The target is a DUF7716 domain-containing protein from Gammaproteobacteria.

Target sequence: MTIDVLITLATVLLKIEDLPWEYALYIPAAEATWSEDMKCMVLDPEETDDPDDDPDVAKVNCLKYALTISDVQDIVENANAQKKNIDSKVLLDAIKYYYDNGAFITLS

Starting nanobody, numbered sequentially along the chain: EVKLVESGGGLVQPGGSLRLSCAASGFEVSFARMGWYRQTPGKQRDLVADIMISGRTYYGDSVKGRFTISRDNTKNTVYLQMNSLKPEDTAVYYCARRESQGRRRKYYWGQGTQVTVSS

A model of the two together, with the target as the first chain:
């Protein structure tokens, strides 16, 4: 079970296709640099009446909304279409780039 | 300026079909997450279908297998093909561009088009 618990970003990436697409990734509110060991949560963003308000468990763990699971799945699919045998560090870079820029990274 | 213009709504009998269109301007639909939402009076807008930047699609459970979202990048237009329509599909349908940037998600909405499924 990988939803509603604190897990690493590496675990999210490993299990990404099995996670519920309607959920969202929540990341540390103060984190400027992302890493595979970064602690995050996969939570239902519709748990509150206000979709822009974070779930209580996210707030208690100092997490903020980042991307939907469907966004992450789309980013991974795009990266895999560009290059074979992509490792988790490249996927991390692709997700961070999308988070920062609203666009897919170009892989060489 | 981002603009979304829906068309194709109307009155249809149960079991019928409609095709909604969303003509976009001010951006290219191929570089955006686009979706169709619907709203009945007194309720929040519900996600009907999404098409991601890569072309991957998602559907709400109540419409899966009956509705198809697609896009035509040369016409900068997103479509919702609605088949096997039921009375519970009656709603105002909105085209949306969704941006997932940090805490505040931005939505650009069209004006909506009414779909009424009634015998």
């Amino acid at each position: 079970m990988t939803i509603d618990v604190l897990i690493t970003l590496a675990t999210v990436l490993l299990k990404i296709e099995d996670l519920p697409w309607e959920y969202a990734l929540y990341i540390p509110a103060a984190e400027a640099t992302w890493s595979e060991d970064m602690k995050c949560m996969v939570l239902d963003p519709e748990e509150t009446d206000d979709p822009d308000d974070d779930p209580d468990v996210a707030k208690v763990n100092c997490l903020k909304y980042a991307l939907t699971i469907s966004d992450v799945q789309d980013i991974v699919e795009n990266a895999n279409a560009q290059k074979k045998n992509i490792d988790s560090k490249v996927l991390l870079d692709a997700i961070k780039y999308y988070y920062d820029n609203g666009a897919f990274i170009t892989l060489s | 300026e981002v603009k979304l213009v829906e068309s194709g709504g109307g009155l249809v009998q149960p079991g019928g079909s409609l095709r909604l269109s969303c003509a976009a301007s001010g951006f290219e639909v191929s570089f955006a997450r686009m979706g169709w939402y619907r709203q009945t009076p007194g309720k929040q807008r519900d996600l009907v279908a999404d098409i991601m930047i890569s072309g991957r699609t998602y559907y709400g459970d109540s419409v899966k297998g009956r509705f198809t979202i697609s896009r035509d990048n040369t016409k900068n237009t997103v479509y919702l093909q609605m088949n096997s329509l039921k009375p519970e599909d009656t709603a105002v349908y909105y085209c949306a561009r969704r941006e997932s940037q940090g805490r505040r998600r931005k939505y650009y909405w069209g004006q909506g088009t009414q779909v009424t499924v009634s015998s």

All structures here, and all verdicts on whether binding improves, weakens or holds, come from computation rather than measurement.

The first design combines R56->N in CDR2 with R98->T in CDR3. R56 forms salt bridges with the target's E17 and E77 and lies against its Q73, while R98 hydrogen-bonds to target Y65. The pair is inferior to the start by the score, and no reliable complex is predicted. Giving up two positive charges beside an acidic surface is a plausible cause, though the two effects cannot be separated.

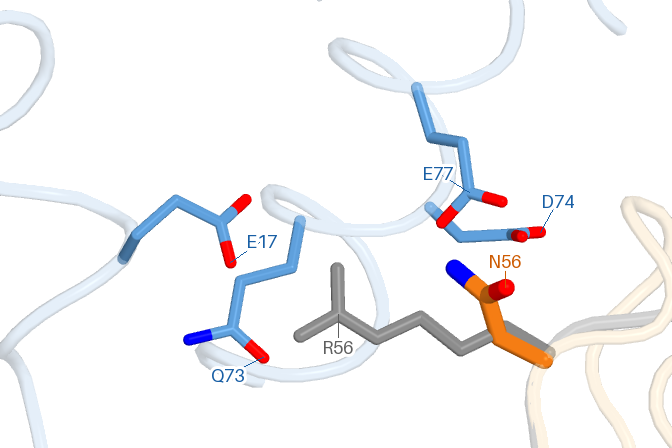
R56->N overlaid on the earlier pose near target E17, Q73, D74 and E77, with the old side chain gray, the new one orange and target residues blue. These views use one predicted model apiece and draw its polar contacts as dashes; the text follows the consensus of the predictions, so the two can differ.

Next, again from the start, come R98->H and R105->E. R98 has its hydrogen bond to target Y65, and R105 rests on the target's P51 and Y65 while bonding to the P51 backbone. These substitutions are computed to be unfavorable. The binder's placement becomes uncertain, but a glutamate side chain cannot donate arginine's hydrogen bond, and its charge probably suits this acidic target poorly.

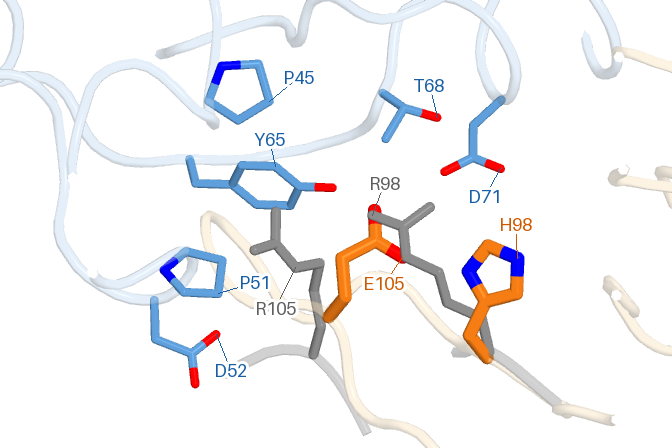
R105->E and R98->H on the earlier pose, with target P45, P51, D52, Y65, T68 and D71.

R98->K alone keeps the charge while replacing the group that bonds to target Y65. By the score it is inferior, so the start remains the running best. With no dependable pose to inspect, one can only infer that in this background the charge does not replace arginine's reach or bonding geometry.

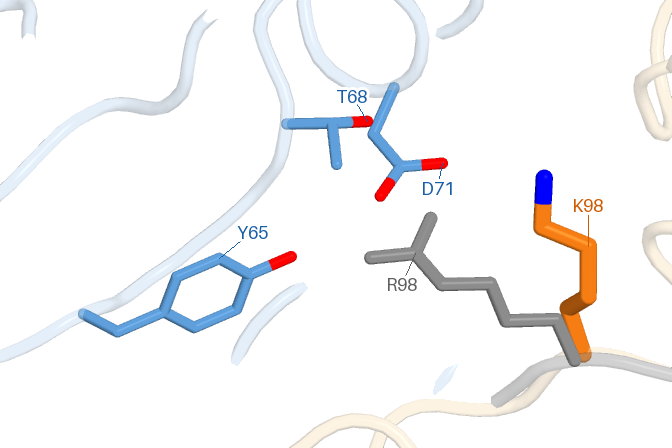
R98->K on the earlier pose, beside target Y65, T68 and D71.

The fourth design pairs R33->G in CDR1 with D50->N in CDR2. R33 hydrogen-bonds to the target's T68 and S70 and forms a salt bridge with its D71, whereas D50 only grazes target W21. The result is computed to be unfavorable, and the binding mode is unresolved. Glycine can make none of R33's side-chain contacts, which makes it the likelier culprit, although it is not tested alone.

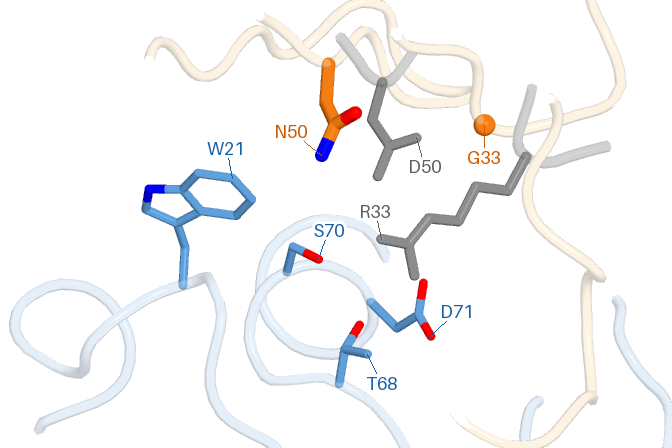
R33->G and D50->N with target W21, T68, S70 and D71.

D50->I and R56->Q follow, changing the residue that brushes target W21 and the one that pairs with target E17 and E77. This design is inferior to the start by the score and yields no trustworthy pose. Glutamine is long and polar but cannot form salt bridges, which may explain the drop. The isoleucine could also contribute.

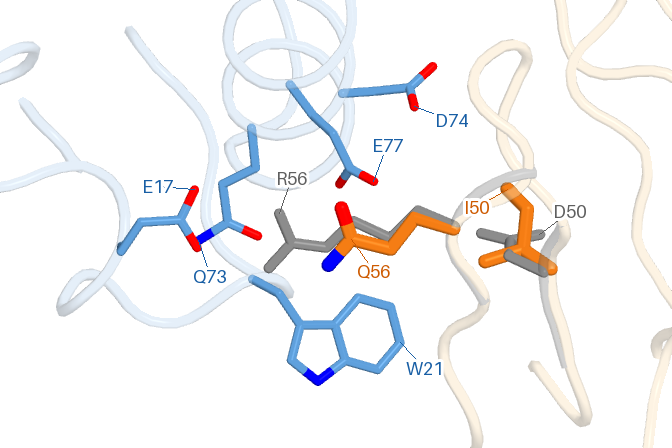
R56->Q and D50->I on the earlier pose, near target E17, W21, Q73, D74 and E77.

The sixth design carries S54->A and R104->K. The binder's S54 hydrogen-bonds to target D74, while its R104 has no consistent partner. The combination is computed to be favorable and becomes the running best.

A54 bonds to target D74 through its backbone and sits against target F104. K104 forms a salt bridge with target D52, although the neighboring binder residue R105 loses its bond to the target's P51 backbone. The gain could come from the added nonpolar contact, the new ion pair or both.

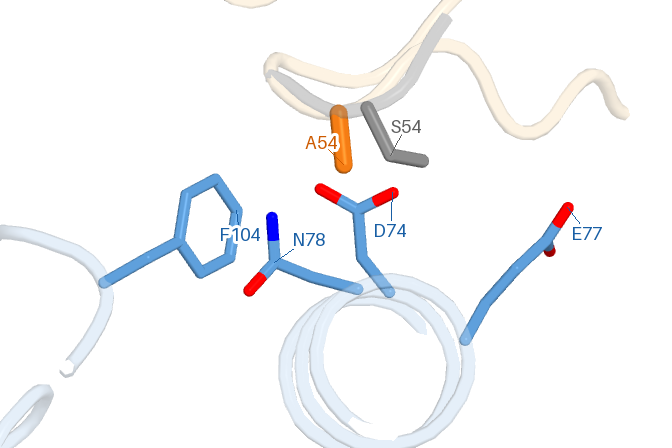
S54->A among target D74, E77, N78 and F104.

On that background come R56->Y and Q101->L. R56 is the partner of target E17 and E77, and Q101 in CDR3 lies against target G102. The design is far inferior by the score, with no convincing docked arrangement. Tyrosine offers bulk but no positive charge for the two glutamates, an explanation consistent with the asparagine and glutamine variants. Each of those also carries a second substitution, however, and here the leucine may share the blame.

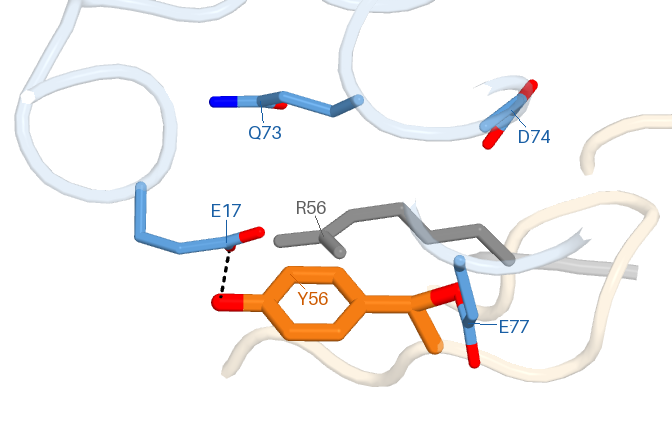
R56->Y facing target E17, Q73, D74 and E77.

M52->T and A54->R both fall in CDR2. M52 spreads across the target's S70, D71 and D74, and A54 meets target D74 and F104. Together they are computed to be strongly unfavorable. The complex cannot be modelled with confidence, but a short, branched threonine may fail to cover the methionine's surface, and arginine may be too large for position 54 despite the acids nearby.

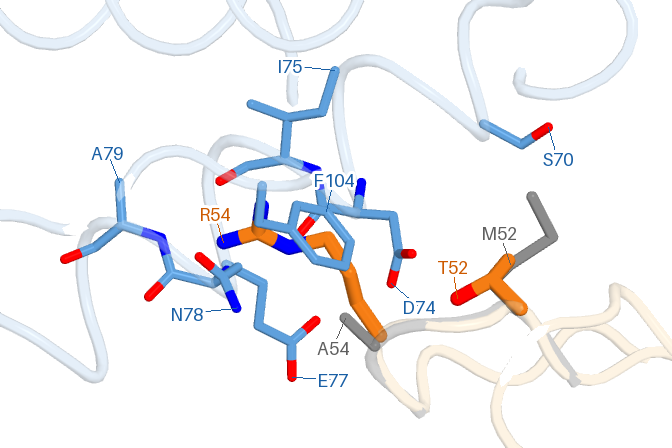
A54->R and M52->T on the earlier pose, with target S70, D74, E77, N78 and F104.

The ninth design makes I53->F and Y58->V. I53 touches target F104 and bonds through its backbone to target D74. Y58 leans on the target's W21 and S70 and hydrogen-bonds to its Q73. Against the running best, this variant is far inferior by the score, and its pose is uncertain. Valine lacks both the ring and the hydroxyl of tyrosine, which is a likely cost, and phenylalanine might also crowd its site.

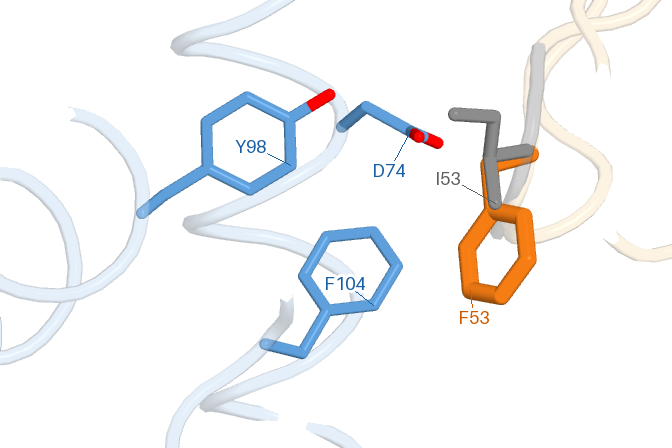
I53->F on the earlier pose, next to target D74, Y98 and F104.

Then A54->S restores the serine, alongside R103->G. A54 has its contacts with target D74 and F104. R103 is heavily engaged with the target: it forms a salt bridge with D54, hydrogen-bonds to Y26 and the backbones of P45, P51 and D53, and presses against P51, D52 and Y65. The pair is computed to be strongly favorable and becomes the running best, with K104 carried along.

S54 now holds target D74 through both backbone and hydroxyl, while G103 only skims the target's Y65, A66 and Y99. Elsewhere, binder I53 reaches target Y98, binder R56 bonds to target Q73, and binder Q101 settles against target N101. A salt bridge between binder R105 and target E46 disappears. Glycine may let CDR3 adopt a shape that seats the whole binder better, although its effect is not isolated from the serine's. A residue with many modelled contacts can evidently still be worth replacing.

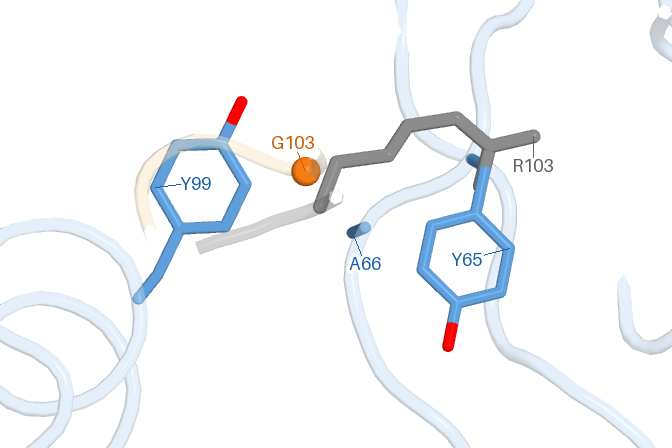
R103->G, with the old binder overlaid on the new pose, near target Y65, A66 and Y99.

R98->K is now tried in this new background, where the arginine still bonds to target Y65. The design is about level by the score, and the running best keeps R98. Lysine makes no persistent target contact, so the bond seems dispensable here. Since the same substitution is unfavorable in the starting design, its cost appears to depend on the rest of the interface.

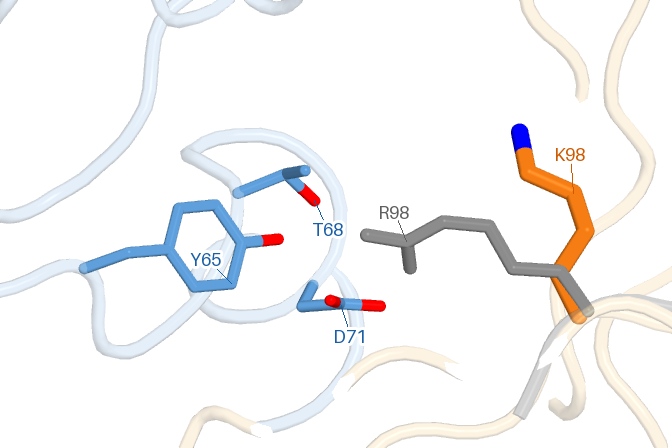
R98->K with target Y65, T68 and D71.

The twelfth design combines M52->L and I53->S. M52 covers target S70, D71 and D74, and I53 contacts target Y98 and F104 while its backbone bonds to target D74. The computed effect is unfavorable.

L52 no longer reaches target D71, and S53 loses target Y98, though their other contacts survive. Binder S54 gains a contact with target E77, while binder R98 loses its hydrogen bond. Thinner packing by CDR2 is a reasonable explanation, but it cannot be assigned to either substitution alone.

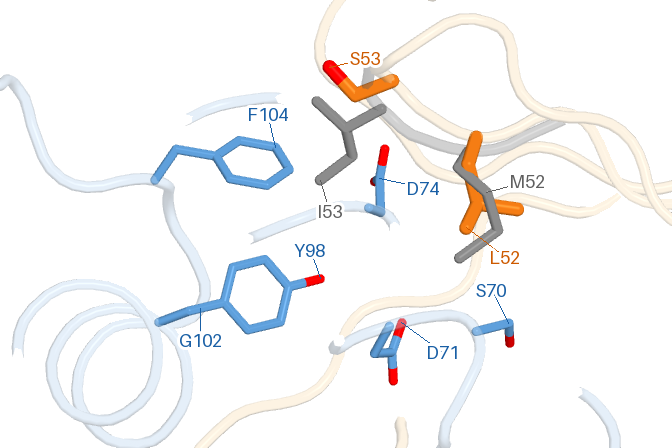
M52->L and I53->S with target S70, D71, D74, Y98, G102 and F104.

S100->R changes a CDR3 serine that makes only glancing contact with the target's Y65, A66, L67 and G102. By the score, it is far inferior to the running best. R100 lies against target G102 and bonds to its backbone, but binder Q101 loses both its bond to the target's D100 backbone and its contact with target N101. The large side chain probably displaces its neighbor, so extra positive charge is no guarantee of a gain, even on an acidic target.

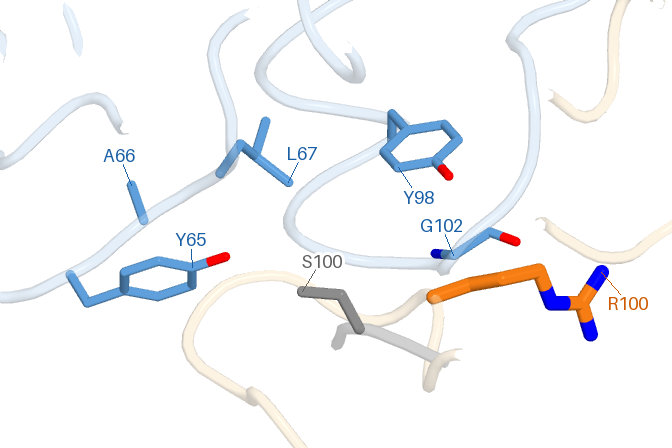
S100->R near target Y65, A66, L67, Y98 and G102.

I53->R comes with R98->Q, replacing the isoleucine that touches target Y98 and F104 and the arginine that bonds to target Y65. The pair is computed to be roughly neutral and is not carried forward. R53 keeps both aromatic contacts and the backbone bond to target D74, and adds hydrogen bonds to the target's Y98 and G102 backbone. Q98 merely brushes target D71. Gains at one site may offset a loss at the other, or both changes may matter little.

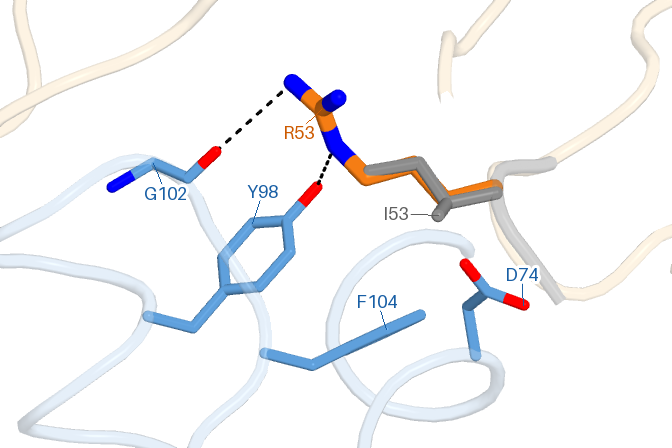
I53->R beside target D74, Y98, G102 and F104.

The fifteenth design has Y58->L and R98->K. Y58 contacts the target's W21, S70 and Q73, and R98 its Y65. This one is inferior by the score. L58 retains only the contact with target W21, and K98 finds no lasting partner. Because R98->K alone is neutral in this background, the leucine is the probable cause, suggesting that hydrophobic contact with the tryptophan is only part of what the tyrosine supplies.

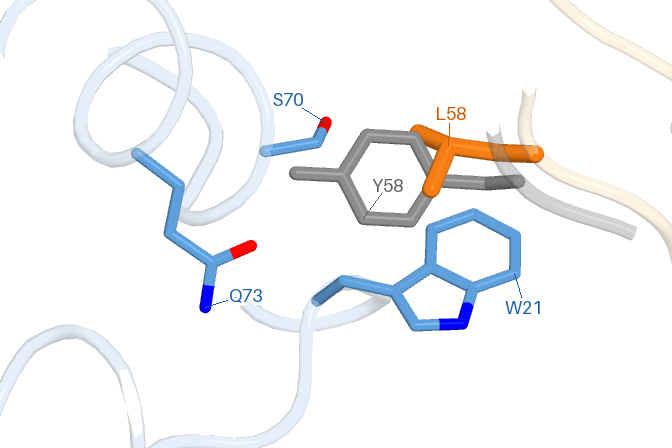
Y58->L with target W21, S70 and Q73.

S54->T adds a methyl group to the serine whose backbone and hydroxyl both bond to target D74. The design is superior by the score and becomes the running best. T54 preserves both bonds and also fits against the target's D74, E77, N78 and F104, although binder I53 loses touch with target Y98. Threonine seems to combine serine's hydrogen bonding with the nonpolar contact seen for alanine, while staying small enough to fit.

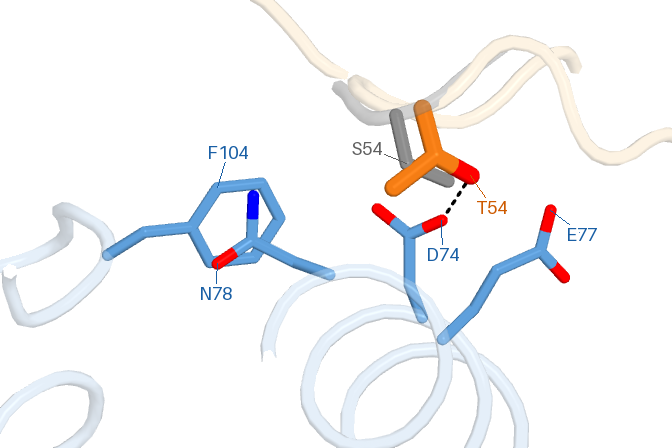
S54->T among target D74, E77, N78 and F104.

That design is the overall best and is far superior to the start by the score. It differs from the start by S54->T, R103->G and R104->K.

Final sequence: EVKLVESGGGLVQPGGSLRLSCAASGFEVSFARMGWYRQTPGKQRDLVADIMITGRTYYGDSVKGRFTISRDNTKNTVYLQMNSLKPEDTAVYYCARRESQGGKRKYYWGQGTQVTVSS

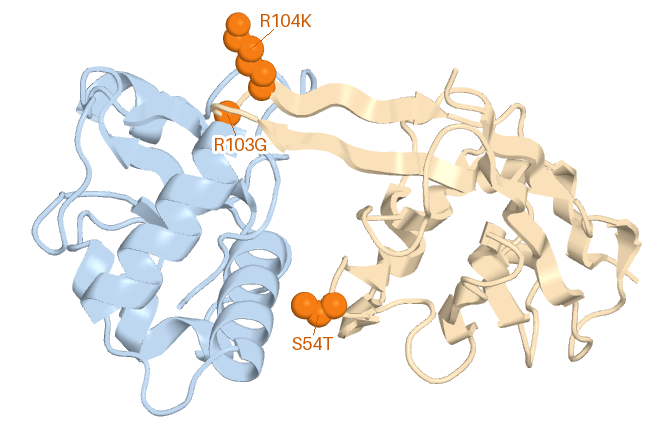
The whole final complex, with the target pale blue, the binder pale orange and the side chains that differ from the start as orange spheres.

The predictions favor a binder that meets this target's acidic helical surface with well-placed arginines: R33 for target D71, T68 and S70, and R56 for target E17, E77 and Q73. Around target D74 they favor a long, flexible methionine at binder position 52, backbone hydrogen bonds from 53 and 54, and a small hydroxyl-bearing residue at 54, with threonine the best of those tried. Position 53 appears to accept isoleucine or arginine against target F104. Tyrosine is preferred at 58, where it bonds to target Q73 and joins the binder's framework residue L47 against target W21.

In CDR3, the predictions favor small residues at 100 and 103, with binder Q101 and G102 bonding to the target backbone at D100 and Y99, and binder R105 engaging target P51 and Y65. R98 tolerates lysine once S54, G103 and K104 are in place. K104 itself has no contact in the final model, so its contribution is uncertain.

The clearest thing to avoid is arginine at 100. Designs that remove the charge at 33 or 56, reverse it at 105, replace M52, put arginine at 54 or make 58 aliphatic are also predicted to bind less well, though those warnings all rest on paired substitutions.